Student: The target is a cupin domain-containing protein: MIESFIVSKKNAVSTPDKAANGAVSRWLQNDATRMRVITFPPGHEGDHVCYKGHSIYVIEGTYKMEVGEDVVEWTAGDAFIIPDDVPHRSSNPGDTEAKIVMFDMHG

The starting minibinder is: SDDEREEVLKAMSQHMVVFFSSLFQLLLSGGDLSDEEKELLRTLIEILKKDPQLRRLFIEQLKSDPKKRGLLDFFLKLFSSSSSSSSS

Modelled complex:
Amino acid sequence: MIESFIVSKKNAVSTPDKAANGAVSRWLQNDATRMRVITFPPGHEGDHVCYKGHSIYVIEGTYKMEVGEDVVEWTAGDAFIIPDDVPHRSSNPGDTEAKIVMFDMHG
Amino acid sequence: SDDEREEVLKAMSQHMVVFFSSLFQLLLSGGDLSDEEKELLRTLIEILKKDPQLRRLFIEQLKSDPKKRGLLDFFLKLFSSSSSSSSS
């Protein structure tokens, strides 16, 4: 079976429907998962709540996430998992870029 | 938390092995990597160089699969050369 097939479709700017501080992402995917490297500019705020599970590693900067009513902040070297069906919204309220790699199921 | 980090990094190492293996097979088949694929791999390699826990887990994943011996050899050389220069 072909799990070794990787399709790189395109670079996509991570677009919440608000464009002011859009994240820049690049990605690879296979049949089961997608890997994205995302750069969040200073002041970035996601404009929608996500429900897709992710495994995330923070490469540089500070990455903040609203998870339910909680606000959690991570820095370079931190790694964490958000399960499916847990509402979350990301932001970079700092004054430097934040960069992460994430893995999720694509579909 | 250290146990939680270990489990997260184990899952990430599994994903990383899948993507590196797929791209390695593409290269062996005579394919070429796009600039985007090269950049993404460079990013993953830099993470592996900076995070000893993730690097250890990644190597363990490669060792557990005989079909990944070539990829294992590549990364062992990569990590060795970054920690030791020419001996003379």

Tutor: All structures and binding outcomes here are computed predictions, not measurements.

Student: The first design swaps F19I+Q25E+L71Q in the binder. F19, on helix 1, lies against target L28 through N30, T33 through M35, and F103; the other two make no lasting contact. What's the verdict?

Tutor: Favourable: predicted binding improves, and this becomes the reference. I19 keeps target L28, T33 and M35, while E25 and Q71 stay off the interface. The pose shifts: binder H15 hydrogen-bonds to target T33, M16 reaches F103, and V18 meets T33. The smaller side chain may let the helix settle closer, though no swap is isolated.

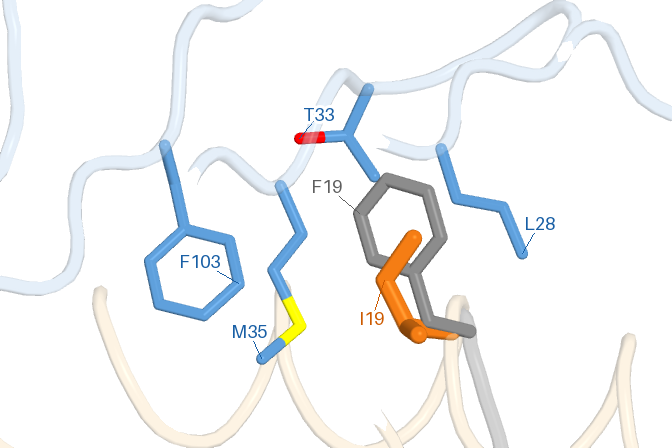
F19I near target L28, T33, M35 and F103, with the old side chain gray and overlaid on the new pose, the new one orange and the target blue. These views use one predicted model apiece and draw its polar contacts as dashes; the text goes by what most predictions agree on, which may be fewer bonds.

Student: Next is E25M+E37D+D51F. E25 has no steady partner, E37 touches target V13 and L28, and the loop residue D51 hydrogen-bonds to target Y57. Briefly, the effect on binding?

Tutor: They impair predicted binding severely, leaving no reliable pose. Phenylalanine cannot accept a hydrogen bond from the tyrosine hydroxyl, so D51F is a plausible culprit.

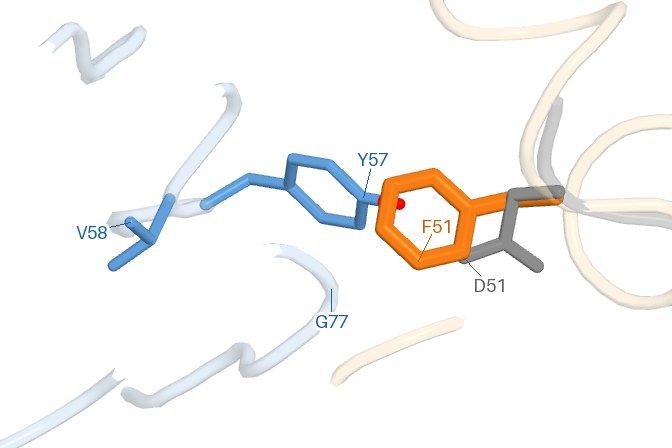
D51F overlaid on the reference pose, near target Y57, V58 and G77.

Student: Take E36L+E37Q+I47V, all on helix 2. E36 forms a salt bridge with target R26, E37 touches V13 and L28, and I47 rests on Y57, I59 and V101. Does the modelled complex tighten or loosen?

Tutor: Neither, appreciably, so the reference stands. L36 still touches target R26, Q37 keeps L28, and the shorter V47 loses only V101. Binder E39 takes over the salt bridge, which may compensate.

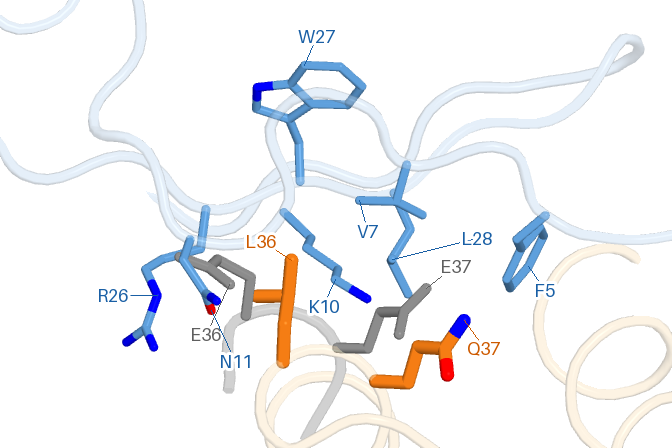
E36L+E37Q with target R26, W27 and L28.

Student: Identify the impact of R5Q+I19L+D51N. R5 hydrogen-bonds to the backbone of target G77, I19 sits on L28, T33 and M35, and D51 bonds to Y57.

Tutor: Predicted binding strength decreases. Q5 only grazes the target, N51 preserves the bond to Y57, and L19 adds Q29 and F103. Binder L40 also loses target M35. Glutamine's shorter reach may be the cost, or leucine's different branching.

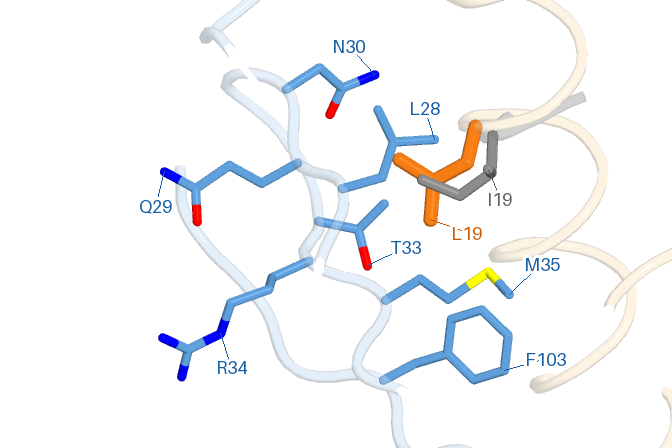
I19L with target L28, Q29, T33, M35 and F103.

Student: What's the verdict on L9E+G31Q+E37I? L9 leans on target Y57, G31 is in a loop with no steady partner, and E37 touches target V13 and L28.

Tutor: Neutral: predicted binding is about the same, and we keep the reference. Neither E9 nor Q31 holds a contact, I37 meets target V7, and binder E36 loses its salt bridge. These look like dispensable edge contacts, although I19 newly touching target F103 could offset their loss.

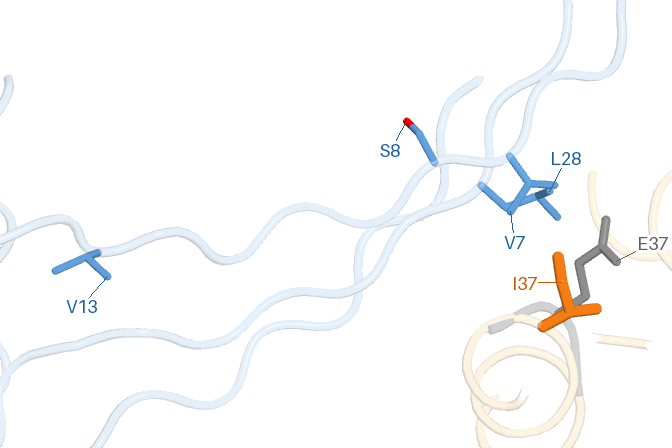
E37I with target V7, V13 and L28.

Student: Now R5V+V8W+E39D. R5 bonds to target G77, V8 nestles against A79, F80 and I81, and E39 touches R26. Briefly, what happens?

Tutor: Predicted binding suffers badly. V5 loses the target, W8 touches the same three residues, and D39 gains a salt bridge with target R26. Valine cannot replace arginine's hydrogen bond, and tryptophan may be too bulky for a site that fits valine.

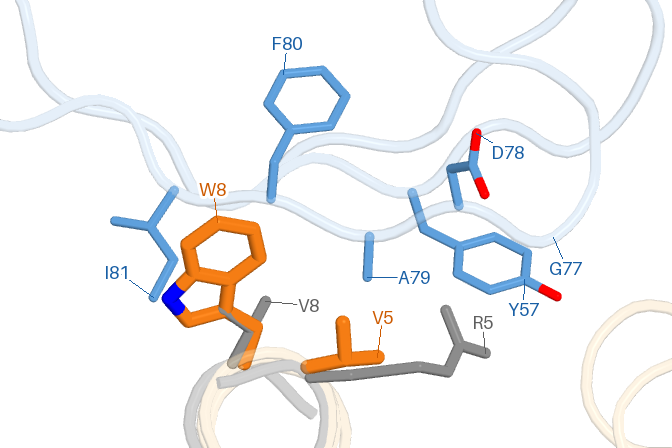
R5V+V8W with target G77, A79, F80 and I81.

Student: L23 touches target L28, E25 has no partner, and I47 covers target Y57, I59 and V101. Does L23I+E25R+I47F tighten or loosen the model?

Tutor: It loosens the modelled complex. The pose shifts, with I23 moving to target F5 and R25 pairing with target E3. F47 loses I59, suggesting that a rigid ring fits this hydrophobic patch less well than a branched aliphatic side chain.

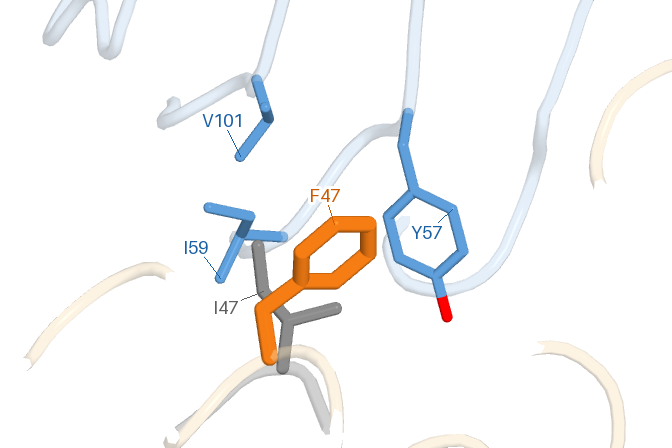
I47F with target Y57, I59 and V101.

Student: Identify the impact of M12V+H15I+E39Q. M12 lies across target S55, I56, Y57 and F103, H15 bonds to T33 and touches F103, and E39 meets R26.

Tutor: Predicted strength drops sharply, and no dependable pose emerges. Valine may be too short to span methionine's site, while isoleucine cannot make histidine's hydrogen bond. Together they could unseat helix 1.

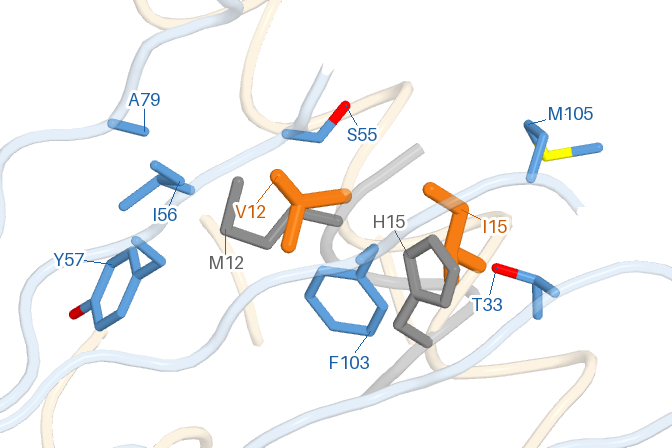
M12V+H15I with target T33, S55, Y57 and F103.

Student: And the verdict on V18I+S29I+L54A? V18 touches target T33, S29 has no steady contact, and L54, on helix 3, touches target Y57.

Tutor: Neutral, with predicted binding essentially unchanged. I18 adds target A32, I29 makes no contact, and A54 lets go of Y57. Neither the added nor the lost packing seems to matter much, unless they cancel.

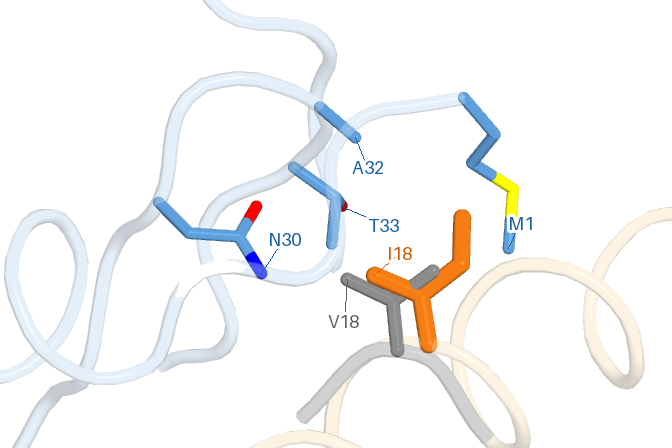
V18I with target N30, A32 and T33.

Student: Briefly, L9R+I19F+E37D and binding? L9 touches target Y57, I19 touches L28, T33 and M35, and E37 touches V13 and L28.

Tutor: They impair it in the prediction. R9 bonds to target G77 while binder R5 loses that bond, and D37 pairs with target K9. F19 regains target F103, but binder H15 loses its bond to T33. That echoes the starting design, so the ring may keep helix 1 from seating well.

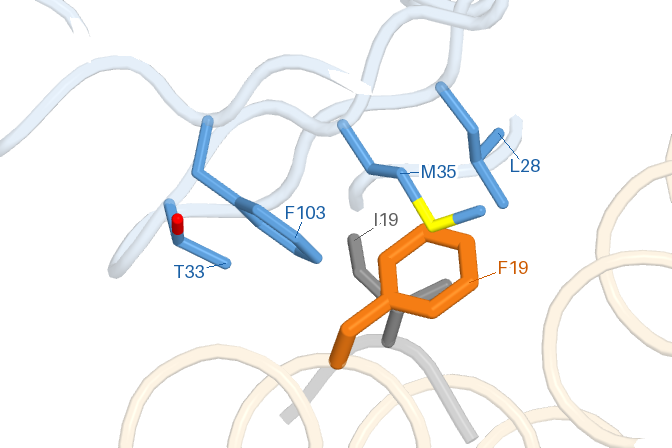
I19F with target L28, T33, M35 and F103.

Student: Consider V8I+S22D+L40M. V8 sits on target A79, F80 and I81, S22 bonds to N11, and L40 covers R26, W27, L28, M35 and V37. Tighter or looser?

Tutor: Neither; the modelled complex holds about as well, and the reference stays. I8 and M40 keep the same partners, while D22 bonds to target S8 and touches N30. Both hydrophobic sites apparently accept a similar side chain.

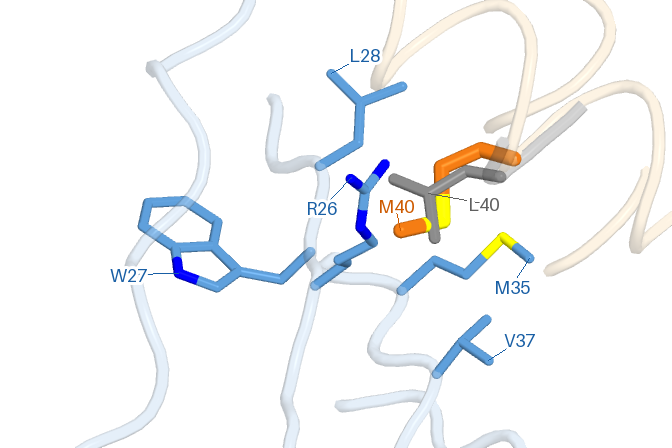
L40M with target R26, W27, L28, M35 and V37.

Student: Identify the impact of M12L+V18S+S22D. M12 spans target S55, I56, Y57 and F103, V18 touches T33, and S22 bonds to N11.

Tutor: Predicted binding strength increases, making this the new reference. L12 keeps methionine's partners. S18 hydrogen-bonds to target N30 through both backbone and side chain, and D22 bonds to N30 too. Satisfying that asparagine's polar groups plausibly explains the gain, which comes despite binder E36 losing its salt bridge.

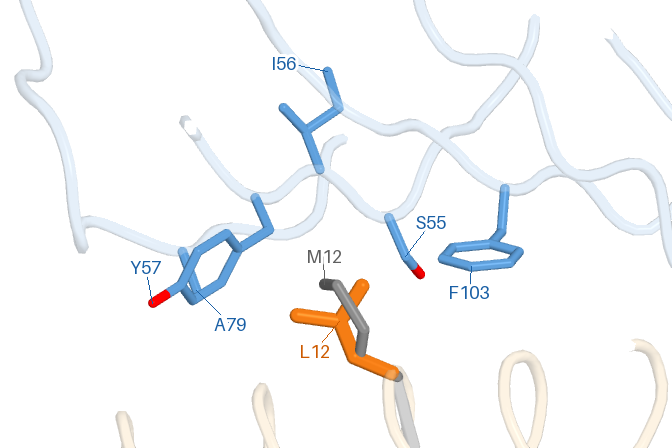
M12L with target S55, I56, Y57 and F103.

Student: What's the verdict on R5Q+L44R+I47T? R5 bonds to target G77, L44 rests on M35, and I47 on Y57, I59 and V101.

Tutor: Strongly unfavourable: predicted binding is much weaker, with no trustworthy pose. A charge and a hydroxyl replace hydrophobic side chains on the binding face of helix 2, where shedding their water would probably be costly. R5Q may add to the damage.

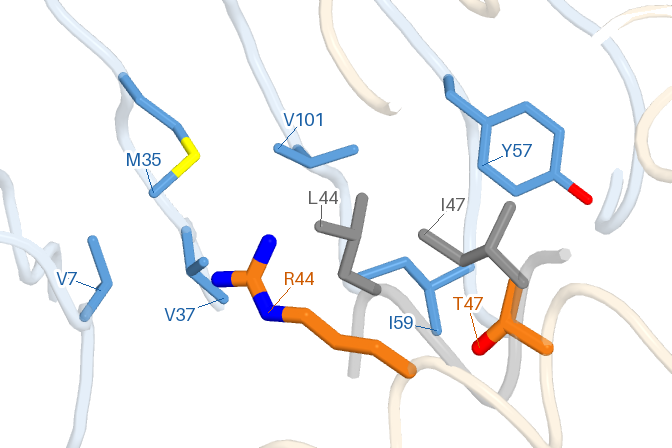
L44R+I47T with target M35, Y57, I59 and V101.

Student: Then L12M+D22S+E36Q. L12 covers target S55, I56, Y57 and F103, D22 bonds to N30, and E36 now lacks a steady partner. Briefly, the effect?

Tutor: No real effect on predicted binding. M12 has the same contacts, S22 still bonds to target N30, and Q36 bonds to target R26. Undoing two of the reference's latest swaps costs little, which points toward S18 as the useful one, although Q36 could be compensating.

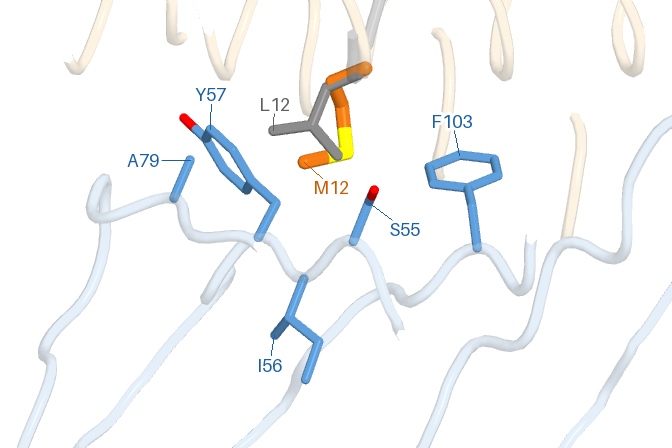
L12M with target S55, I56, Y57 and F103.

Student: Does L12R+L26M+L44F tighten or loosen things? L12 lies on target S55, I56, Y57 and F103, binder L26 has no partner, and L44 touches target M35.

Tutor: It loosens the modelled complex drastically, and the binder's placement becomes uncertain. Arginine would bring a charge into a largely hydrophobic site, and F44 may crowd its neighbours. Either could be responsible.

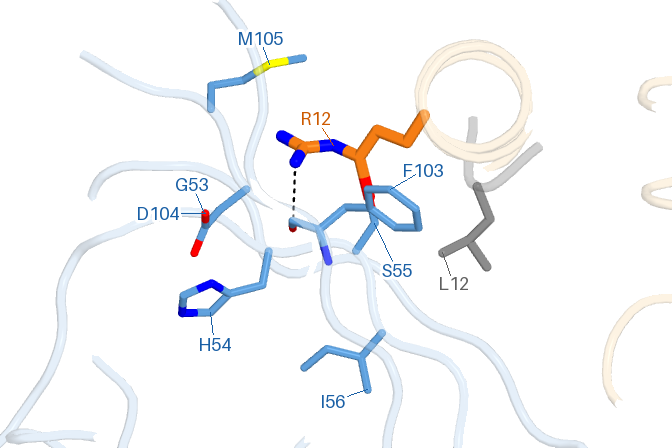
L12R with target S55, I56 and F103.

Student: Identify the impact of D22R+L26R+L40Q. D22 bonds to target N30, binder L26 makes no contact, and L40 covers target R26, W27, L28, M35 and V37.

Tutor: Predicted strength decreases. R22 bonds to the backbone of target Q29, and the binder's new R26 finds no partner. Q40 keeps only target L28 and M35. Since methionine was tolerated here, glutamine's polarity is a likelier problem than its length.

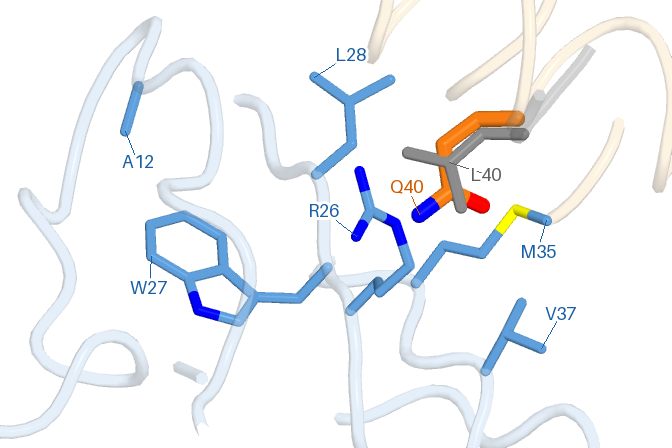
L40Q with target R26, W27, L28, M35 and V37.

Student: What's the verdict on S18T+L23I+D51L? S18 bonds to target N30, L23 touches L28, and D51 bonds to Y57.

Tutor: Unfavourable, with weaker predicted binding. I23 keeps target L28, but T18 merely brushes N30 and L51 touches Y57 without bonding. Binder L9 and L12 lose target Y57 too. Threonine's extra methyl may misalign its hydroxyl, and losing hydrogen bonds at both sites is the likely cost.

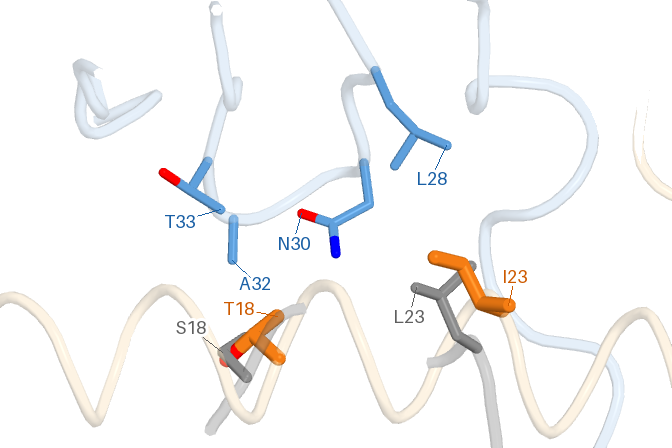
S18T+L23I with target L28, N30, A32 and T33.

Student: Briefly, H15Q+E36L+I47V and binding? H15 bonds to target T33 and touches F103 and M105, E36 is unpartnered, and I47 sits on target Y57, I59 and V101.

Tutor: Little predicted effect, so the reference remains. Q15 keeps the bond to target T33 and adds one to S55, L36 touches target A12, V13 and R26, and V47 again gives up V101. Position 15 seems to need hydrogen bonding more than a ring.

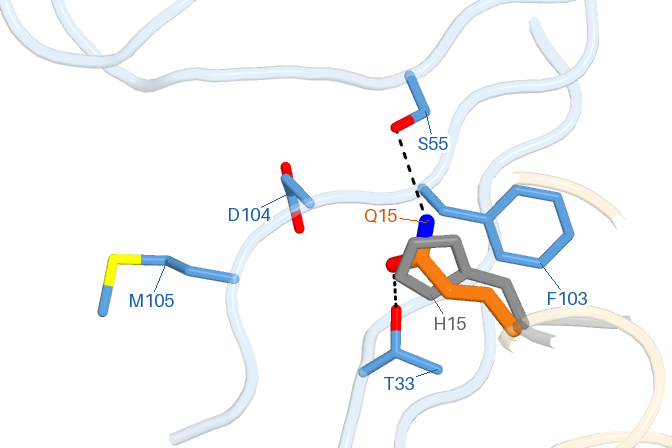
H15Q with target T33, S55, F103 and M105.

Student: Does E36T+E37D+E39D tighten or loosen the model? E36 and E37 have no steady contacts, and E39 just skims target R26 and K99.

Tutor: Neither; modelled binding is much the same. T36 touches target A12 and R26, D37 grazes L28, and D39 forms a salt bridge with R26, while binder S18 loses its backbone bond to target N30. This rim is probably too exposed to water for a salt bridge to add much.

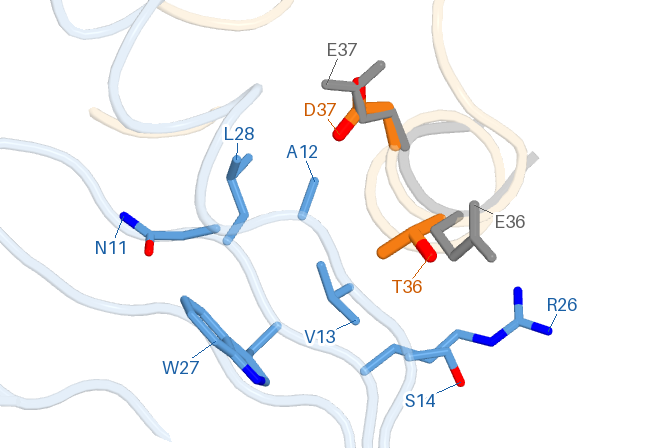
E36T+E37D with target A12, R26 and L28.

Student: Which design is best overall?

Tutor: The reference carrying F19I+Q25E+L71Q and M12L+V18S+S22D. It is predicted to bind far better than the start, with a confidently modelled interface: SDDEREEVLKALSQHMVSIFSDLFELLLSGGDLSDEEKELLRTLIEILKKDPQLRRLFIEQLKSDPKKRGQLDFFLKLFSSSSSSSSS

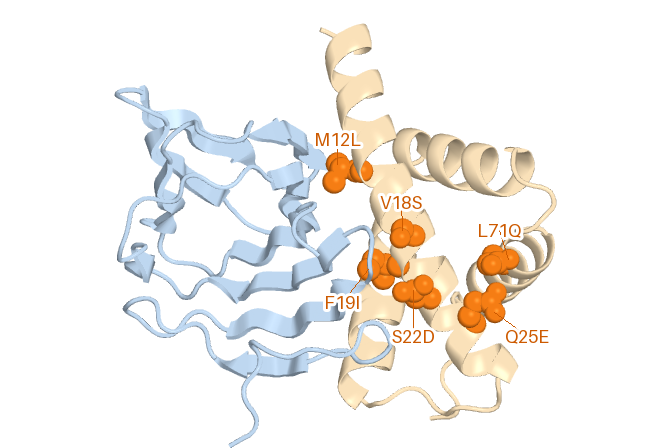
The whole final complex, with the target pale blue, the binder pale orange and side chains that differ from the start as orange spheres.

Student: So what does this target want from a binder?

Tutor: The predictions favor aliphatic side chains on helices 1 and 2 covering the target's strands. That means valine or isoleucine at binder position 8, leucine or methionine at 12 and 40, isoleucine at 19, leucine at 44, and isoleucine or valine at 47.

Around that core, they favor hydrogen bonds: R5 to the backbone of target G77, histidine or glutamine at 15 to target T33, serine at 18 and aspartate or serine at 22 to target N30, and D51 to target Y57. Binder positions 36, 37 and 39 appear permissive.

Because swaps come in groups, each preference is an inference. Still, the predictions argue against aromatic rings at 8, 19, 44 or 47, charged or polar side chains in the hydrophobic core, valine at 12, and hydrophobic replacements at 5, 15 or 51.